Q: A loop tryptophan lies amid the binding site on this target, a metazoan fibrinogen C-terminal domain-containing protein.

The target sequence: MTTDGGGWTVFQRRKDGSVDFYLNWQQYKTGFGNLNGEFWLGNDYIHRLTARTPSSLRVEIEHWDGTQIYAKYGSFSVGDESDKYRLRVGGYSGTAGDSLAWHNNWAFTTKDRDNDGHRGNCAVERTGAWWYYHCAESNLNGKYLGNIVKAGGLEWQKYKSDYQSFKASEMKLRPQNHK

The starting binder, a helical miniprotein: QNNEKEVEMIIENLRNPIDVAREKYEKLSPEDRKAYVLELMEMFSDFIEKKGPDFSPKQLLRIRKAYIEDMAKKLQ

This is the structural model for those sequences.
Amino acid sequence: MTTDGGGWTVFQRRKDGSVDFYLNWQQYKTGFGNLNGEFWLGNDYIHRLTARTPSSLRVEIEHWDGTQIYAKYGSFSVGDESDKYRLRVGGYSGTAGDSLAWHNNWAFTTKDRDNDGHRGNCAVERTGAWWYYHCAESNLNGKYLGNIVKAGGLEWQKYKSDYQSFKASEMKLRPQNHK
Amino acid sequence: QNNEKEVEMIIENLRNPIDVAREKYEKLSPEDRKAYVLELMEMFSDFIEKKGPDFSPKQLLRIRKAYIEDMAKKLQ
Repeated sequence: MTTDGGGWTVFQRRKDGSVDFYLNWQQYKTGFGNLNGEFWLGNDYIHRLTARTPSSLRVEIEHWDGTQIYAKYGSFSVGDESDKYRLRVGGYSGTAGDSLAWHNNWAFTTKDRDNDGHRGNCAVERTGAWWYYHCAESNLNGKYLGNIVKAGGLEWQKYKSDYQSFKASEMKLRPQNHK
Repeated sequence: QNNEKEVEMIIENLRNPIDVAREKYEKLSPEDRKAYVLELMEMFSDFIEKKGPDFSPKQLLRIRKAYIEDMAKKLQ
């Protein structure tokens, strides 16, 4: 991974809808998909990597018109399972807008494990799994809806203040002291 | 079991949606600001309804007080 000086470990990729991301807690805990295609690395692995060494996050998103946008966070971690893989991010920069700020400090929620702040289950409503509160300003593990504006897809709402479902995404982490 | 630790974490975490909301709030008209504050209060009510059974009435009062004080400070 050579983007932005290299050293990135990819833990999420979307590109073609070949893998179902509307999955349960156990699947998100252990990981799923294909490392050469669409996948989620696993919440246990993401926790382990970010707990071992202070880490940065980079999110890359591609629109259907070919536009590529990014969000970078100088600090990134998720808690362990007893902390429900709680998201911690800080130090935003980038072109995409900050659609993780709303999710900062919230637990991970899946369709079968509801840890959000909403009366209903946000994972069911947004057809995905994320650090939902009420519910989301981003939803990159959403259903692969294609090029439409509709809630429940691959959302990054701060980009244009809408529910545009994007074409592709990658989420990746690396040590903060990377050279 | 560490319910008091969870109360303090919740109070801290609830500052975050108010911080995010402040940026939008400051750009809204006075009329739209009132509607937005109602939305934030409705989201908080949902949160309390969902998490409330896990906490004592005193703990819920602490959470509510902290949230309302933070809103009053940040969303004038």

What kind of evidence is there?

A: Every structure and binding change here is a computational prediction, not a measurement.

Q: The first round is K50N. In the binder's second helix, K50 forms salt bridges with the target's D114 and D116 and hydrogen-bonds to the backbone of H118 and G120. What happens?

A: It comes out far behind in the prediction, with no reliable binding pose. Short, neutral asparagine probably cannot satisfy this acidic loop.

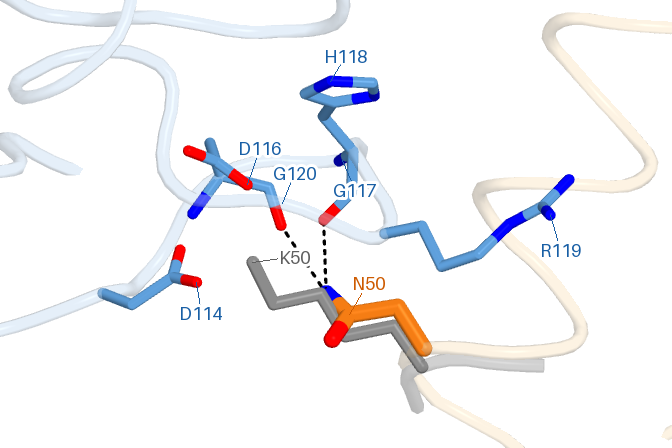
K50N beside target D114, D116, H118 and G120, with the old side chain gray, the new orange and target residues blue. These views use one predicted model apiece and draw its polar contacts as dashes; a bond that most other predictions lack is treated as absent in the text.

Q: And K50Q with F47Y? F47, also in helix two, rests on the target's W106, that loop tryptophan, and shares a backbone hydrogen bond with G117.

A: The pair lands far behind, its placement uncertain. Glutamine is longer but still uncharged; tyrosine's added hydroxyl could also contribute.

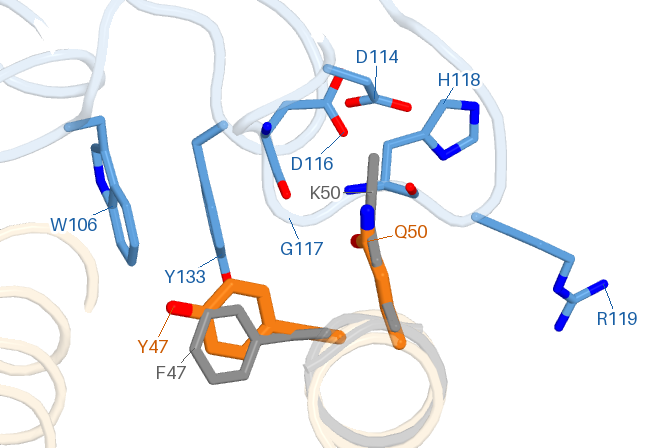
K50Q and F47Y overlaid on the earlier pose, near target W106, D114 and D116.

Q: What about F47Y, E49N and K50S? Neighboring E49 has no lasting target contact.

A: Again far behind, with no dependable pose. Losing lysine is the common thread, though no substitution is isolated here.

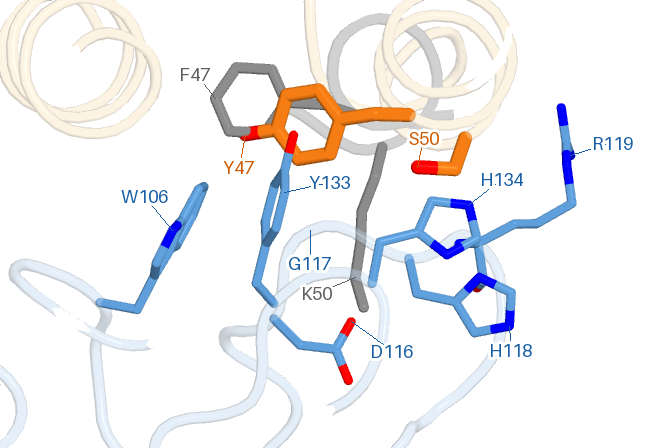
F47Y and K50S near target W106, D116 and G117.

Q: In helix one, N13 lies against the target's N105 and W106 and hydrogen-bonds to N105's backbone. How does N13G do?

A: The prediction puts it behind. Glycine's backbone bonds to W106, but the binder's P17 loses contact with that tryptophan, and N16 loses its bond to target A101. The helix may seat less well.

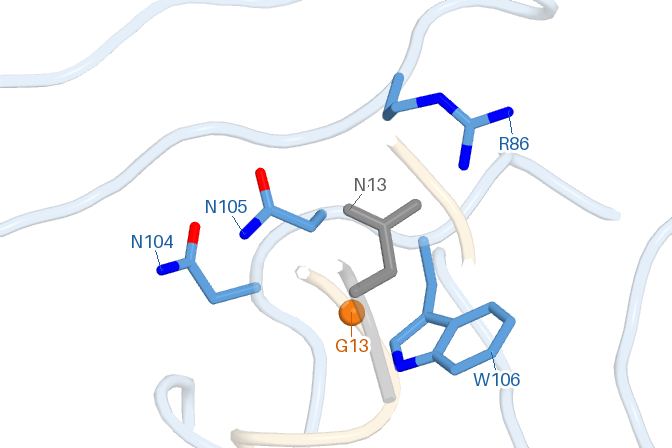
N13G beside target N105 and W106.

Q: I68, in helix three, makes no regular target contact. What does I68L do?

A: It comes out ahead and becomes the working design. Leucine stays off the target too, so contacts offer no explanation; it may suit the helix better.

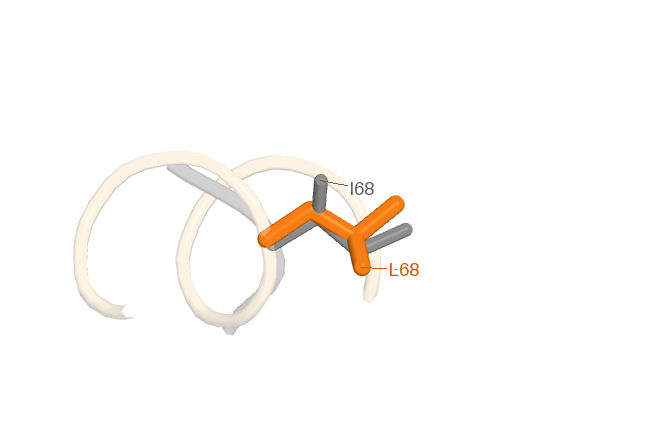
I68L, with no target residue close enough to draw.

Q: N13K and K50L replace the asparagine on target N105 and W106 and the lysine on D114 and D116. The result?

A: They fall far behind, and no trustworthy pose emerges. Leucine cannot form salt bridges, though K13 may share the blame.

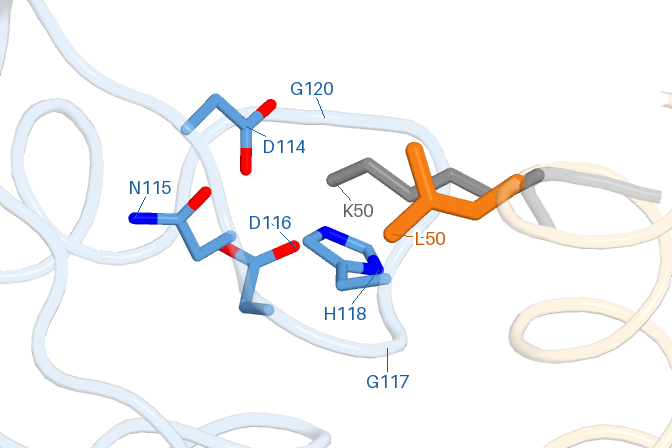
K50L overlaid on the earlier pose, near target D114 and D116.

Q: N16, in helix one, touches the target's N104 and bonds to the backbone there and at A101. What of N16S?

A: This one comes out behind. Serine bonds to N105 instead, perhaps too short to span the original partners.

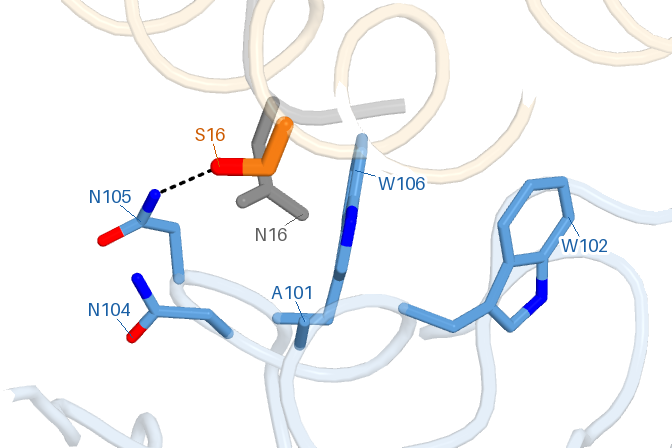
N16S near target A101, N104 and N105.

Q: How about N13F, replacing the asparagine against target N105 and W106?

A: It trails by a wide margin. Phenylalanine contacts W106, but the binder shifts and N16 loses its bond to target N104. The ring is probably too bulky here.

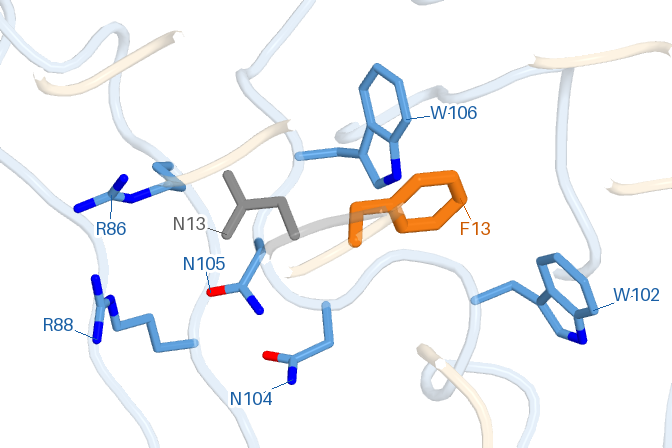
N13F near target N104, N105 and W106.

Q: V7A comes with K51H. V7, in helix one, has no stable target contact; K51, in helix two, bonds to the backbone of target N115. How do they fare?

A: Ahead in the prediction, so both join the working design. A7 remains off the interface, H51 bonds to the target's D116 backbone, and the binder's D46 and F47 gain contact with H118 and G117, respectively. The loop may fit more snugly, but neither substitution can take sole credit.

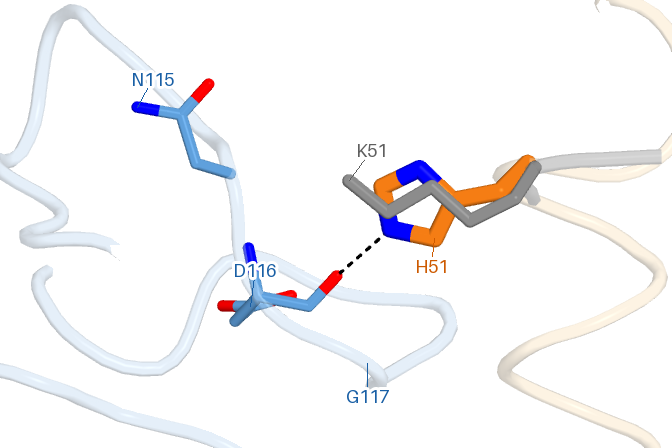
K51H beside target N115, D116 and G117.

Q: M9, in helix one, now leans on the target's R86. What does M9N bring?

A: It comes out far behind. N9 finds no lasting partner, N13 loses a bond to target R88, and P17 leaves W106. Methionine may help position this version of the helix.

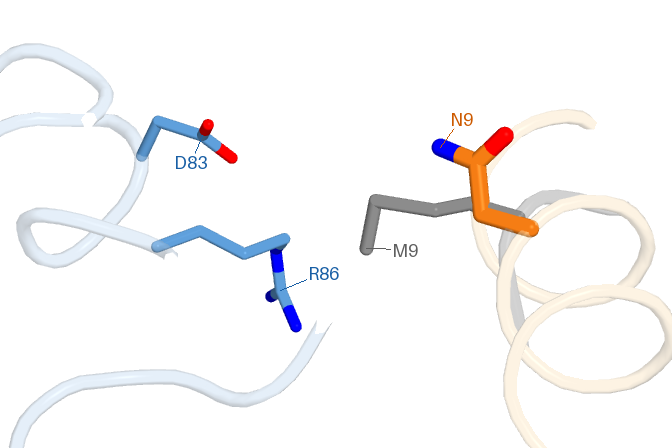
M9N near target D83 and R86.

Q: And M9N with P17V? P17, further along that helix, sits against the target's W102, W106 and Y133.

A: Behind, though less so than M9N alone. N9 still lacks a partner, but valine contacts those same aromatics, and the binder's E23 gains a salt bridge with K158. Valine seems to soften the loss, perhaps by restoring the helical hydrogen bond proline cannot donate.

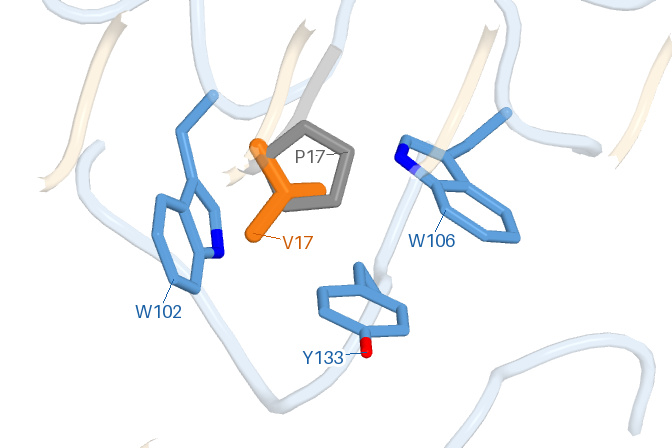
P17V against target W102, W106 and Y133.

Q: What does N13G do in the current working design, where N13 bonds to target R88 besides contacting N105 and W106?

A: The prediction leaves it far behind. Glycine's backbone bonds to W106 again, and the binder's E6 gains a salt bridge with K84, but R88 loses its partner and P17 slips off W106. Those losses apparently dominate.

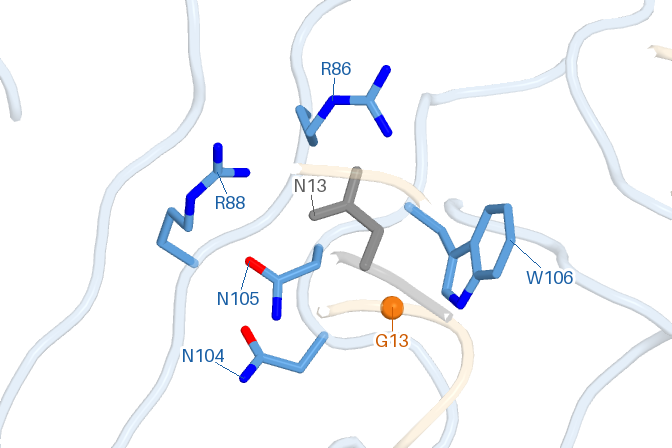
N13G near target R88, N105 and W106.

Q: K24, in helix one, has no consistent target contact. Does K24R matter?

A: It comes out about level and is not kept. Arginine preserves the charge and finds no partner either, though N13 loses contact with target W106.

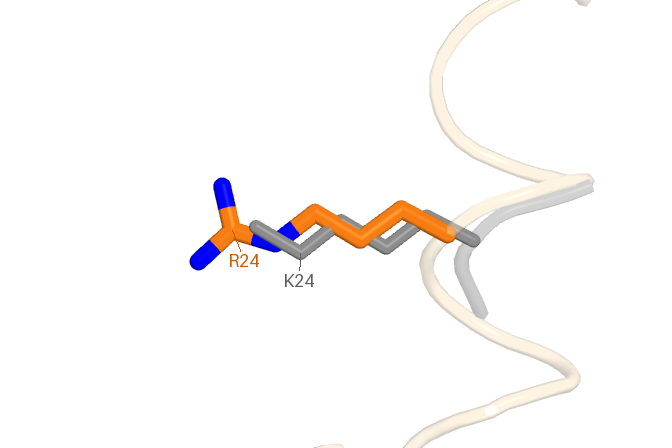
K24R, with no target residue within drawing range.

Q: L14, in the same helix, touches the target's W106. What about L14I?

A: It falls behind, although isoleucine touches both W106 and Y133. The contacts don't explain this; branching near the backbone may suit the helix less.

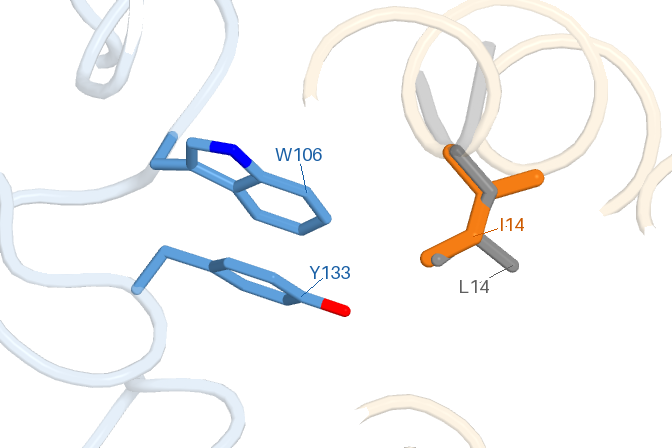
L14I beside target W106 and Y133.

Q: And L14I with M43E, where helix two's M43 lies on the target's W102 and H134?

A: Far behind, further than L14I alone. I14 still touches W106, but E43 keeps only H134. A charged carboxylate is probably a poor replacement for methionine against W102's ring.

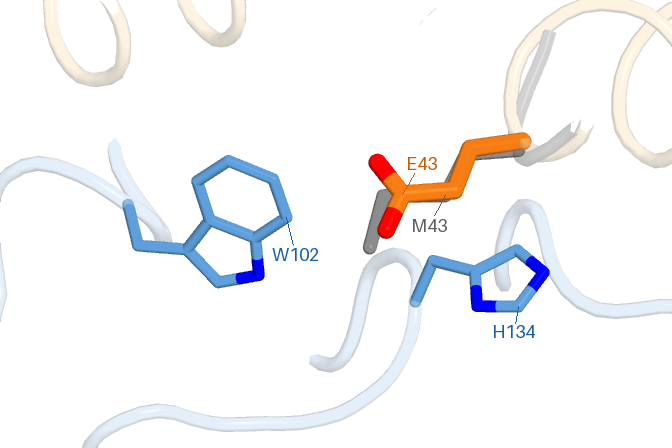
M43E near target W102 and H134.

Q: Suppose M9N, N13G and P17V come together, replacing the residues on the target's R86, on R88, N105 and W106, and on the aromatic patch?

A: The combination comes out ahead and becomes the working design. N9 now touches R86 and bonds to R88, G13's backbone bonds to W106, and V17 covers W102, W106 and Y133. The binder's E6 gains salt bridges with K84 and R86, despite nearing the like-charged D83. Plausibly glycine lets the helix approach closely while N9 takes over N13's bond to R88. The gain belongs to the set, since its tested parts all trail.

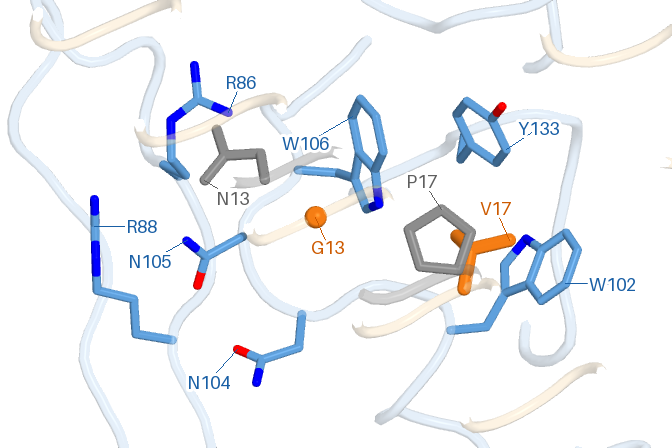
N13G and P17V near target W102, W106 and Y133.

Q: D46, in helix two, forms a salt bridge with the target's R119 and a hydrogen bond with H134. How does D46Q fare?

A: It comes out far behind. Glutamine keeps a bond to H134 but loses the salt bridge, and the binder's I10 and G13 lose hold of W106. The negative charge likely helps seat the whole binder.

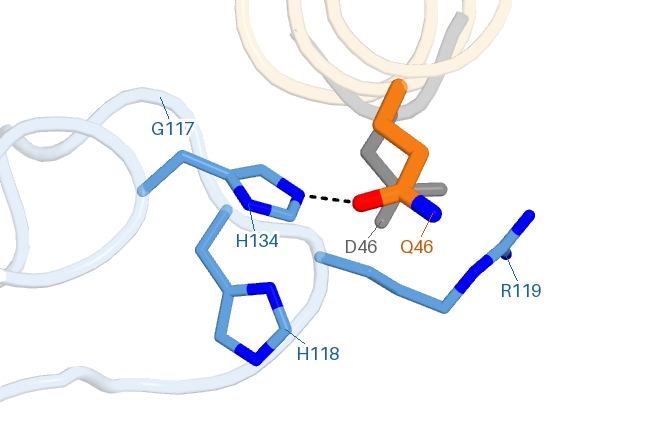
D46Q near target R119 and H134.

Q: What about N16S with D19N? N16 bonds to the target's N104 backbone, while nearby D19 has no regular target contact.

A: The pair comes out roughly even and is not adopted. S16 bonds to N104, and N19 finds no partner. Serine may fit the remodeled helix better than before, or D19N may offset a loss.

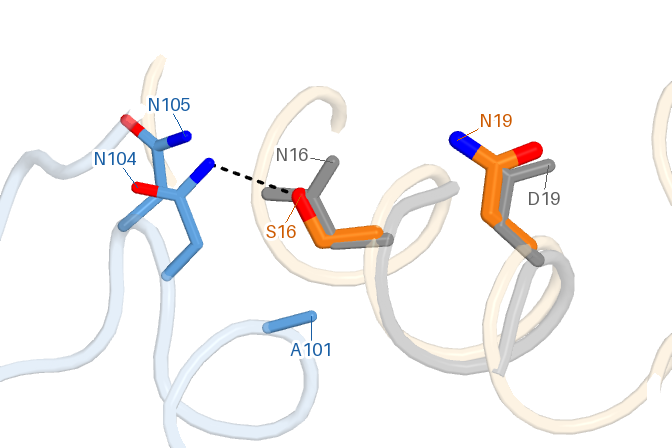
N16S and D19N near target A101, N104 and N105.

Q: Which design is best overall?

A: The one carrying V7A, M9N, N13G, P17V, K51H and I68L. It comes out far ahead of the start in the prediction, with a confidently modeled interface.

Its sequence: QNNEKEAENIIEGLRNVIDVAREKYEKLSPEDRKAYVLELMEMFSDFIEKHGPDFSPKQLLRIRKAYLEDMAKKLQ

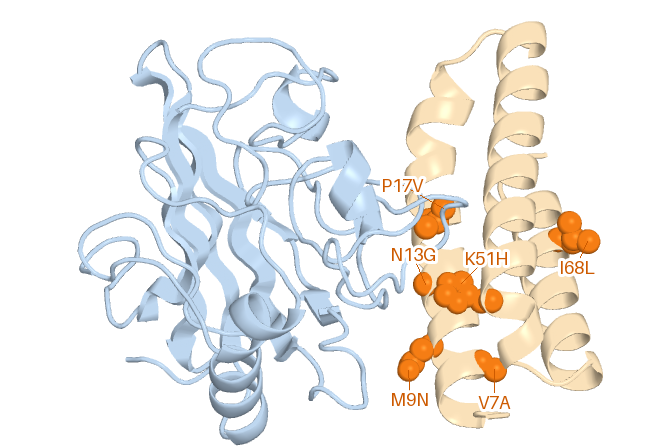
The final complex, with the target pale blue, the binder pale orange and side chains that differ from the start as orange spheres.

Q: So what does this target want from a binder?

A: The predictions favor complementary charges on helix two: lysine at binder position 50 for the target's D114 and D116, and aspartate at 46 for R119. They favor nonpolar side chains on the target's aromatic patch of W102, W106 and Y133, supplied by the binder's L14, V17, M43 and F47.

On helix one, they favor glycine at 13 against W106, but only alongside N9 and V17 among the variants tried. Around the rim, the binder's E6 pairs with K84 and R86, while N16 and H51 bond to target backbone.

They disfavor neutralizing binder position 46 or 50, a bulky ring at 13, isoleucine at 14 and a carboxylate at 43.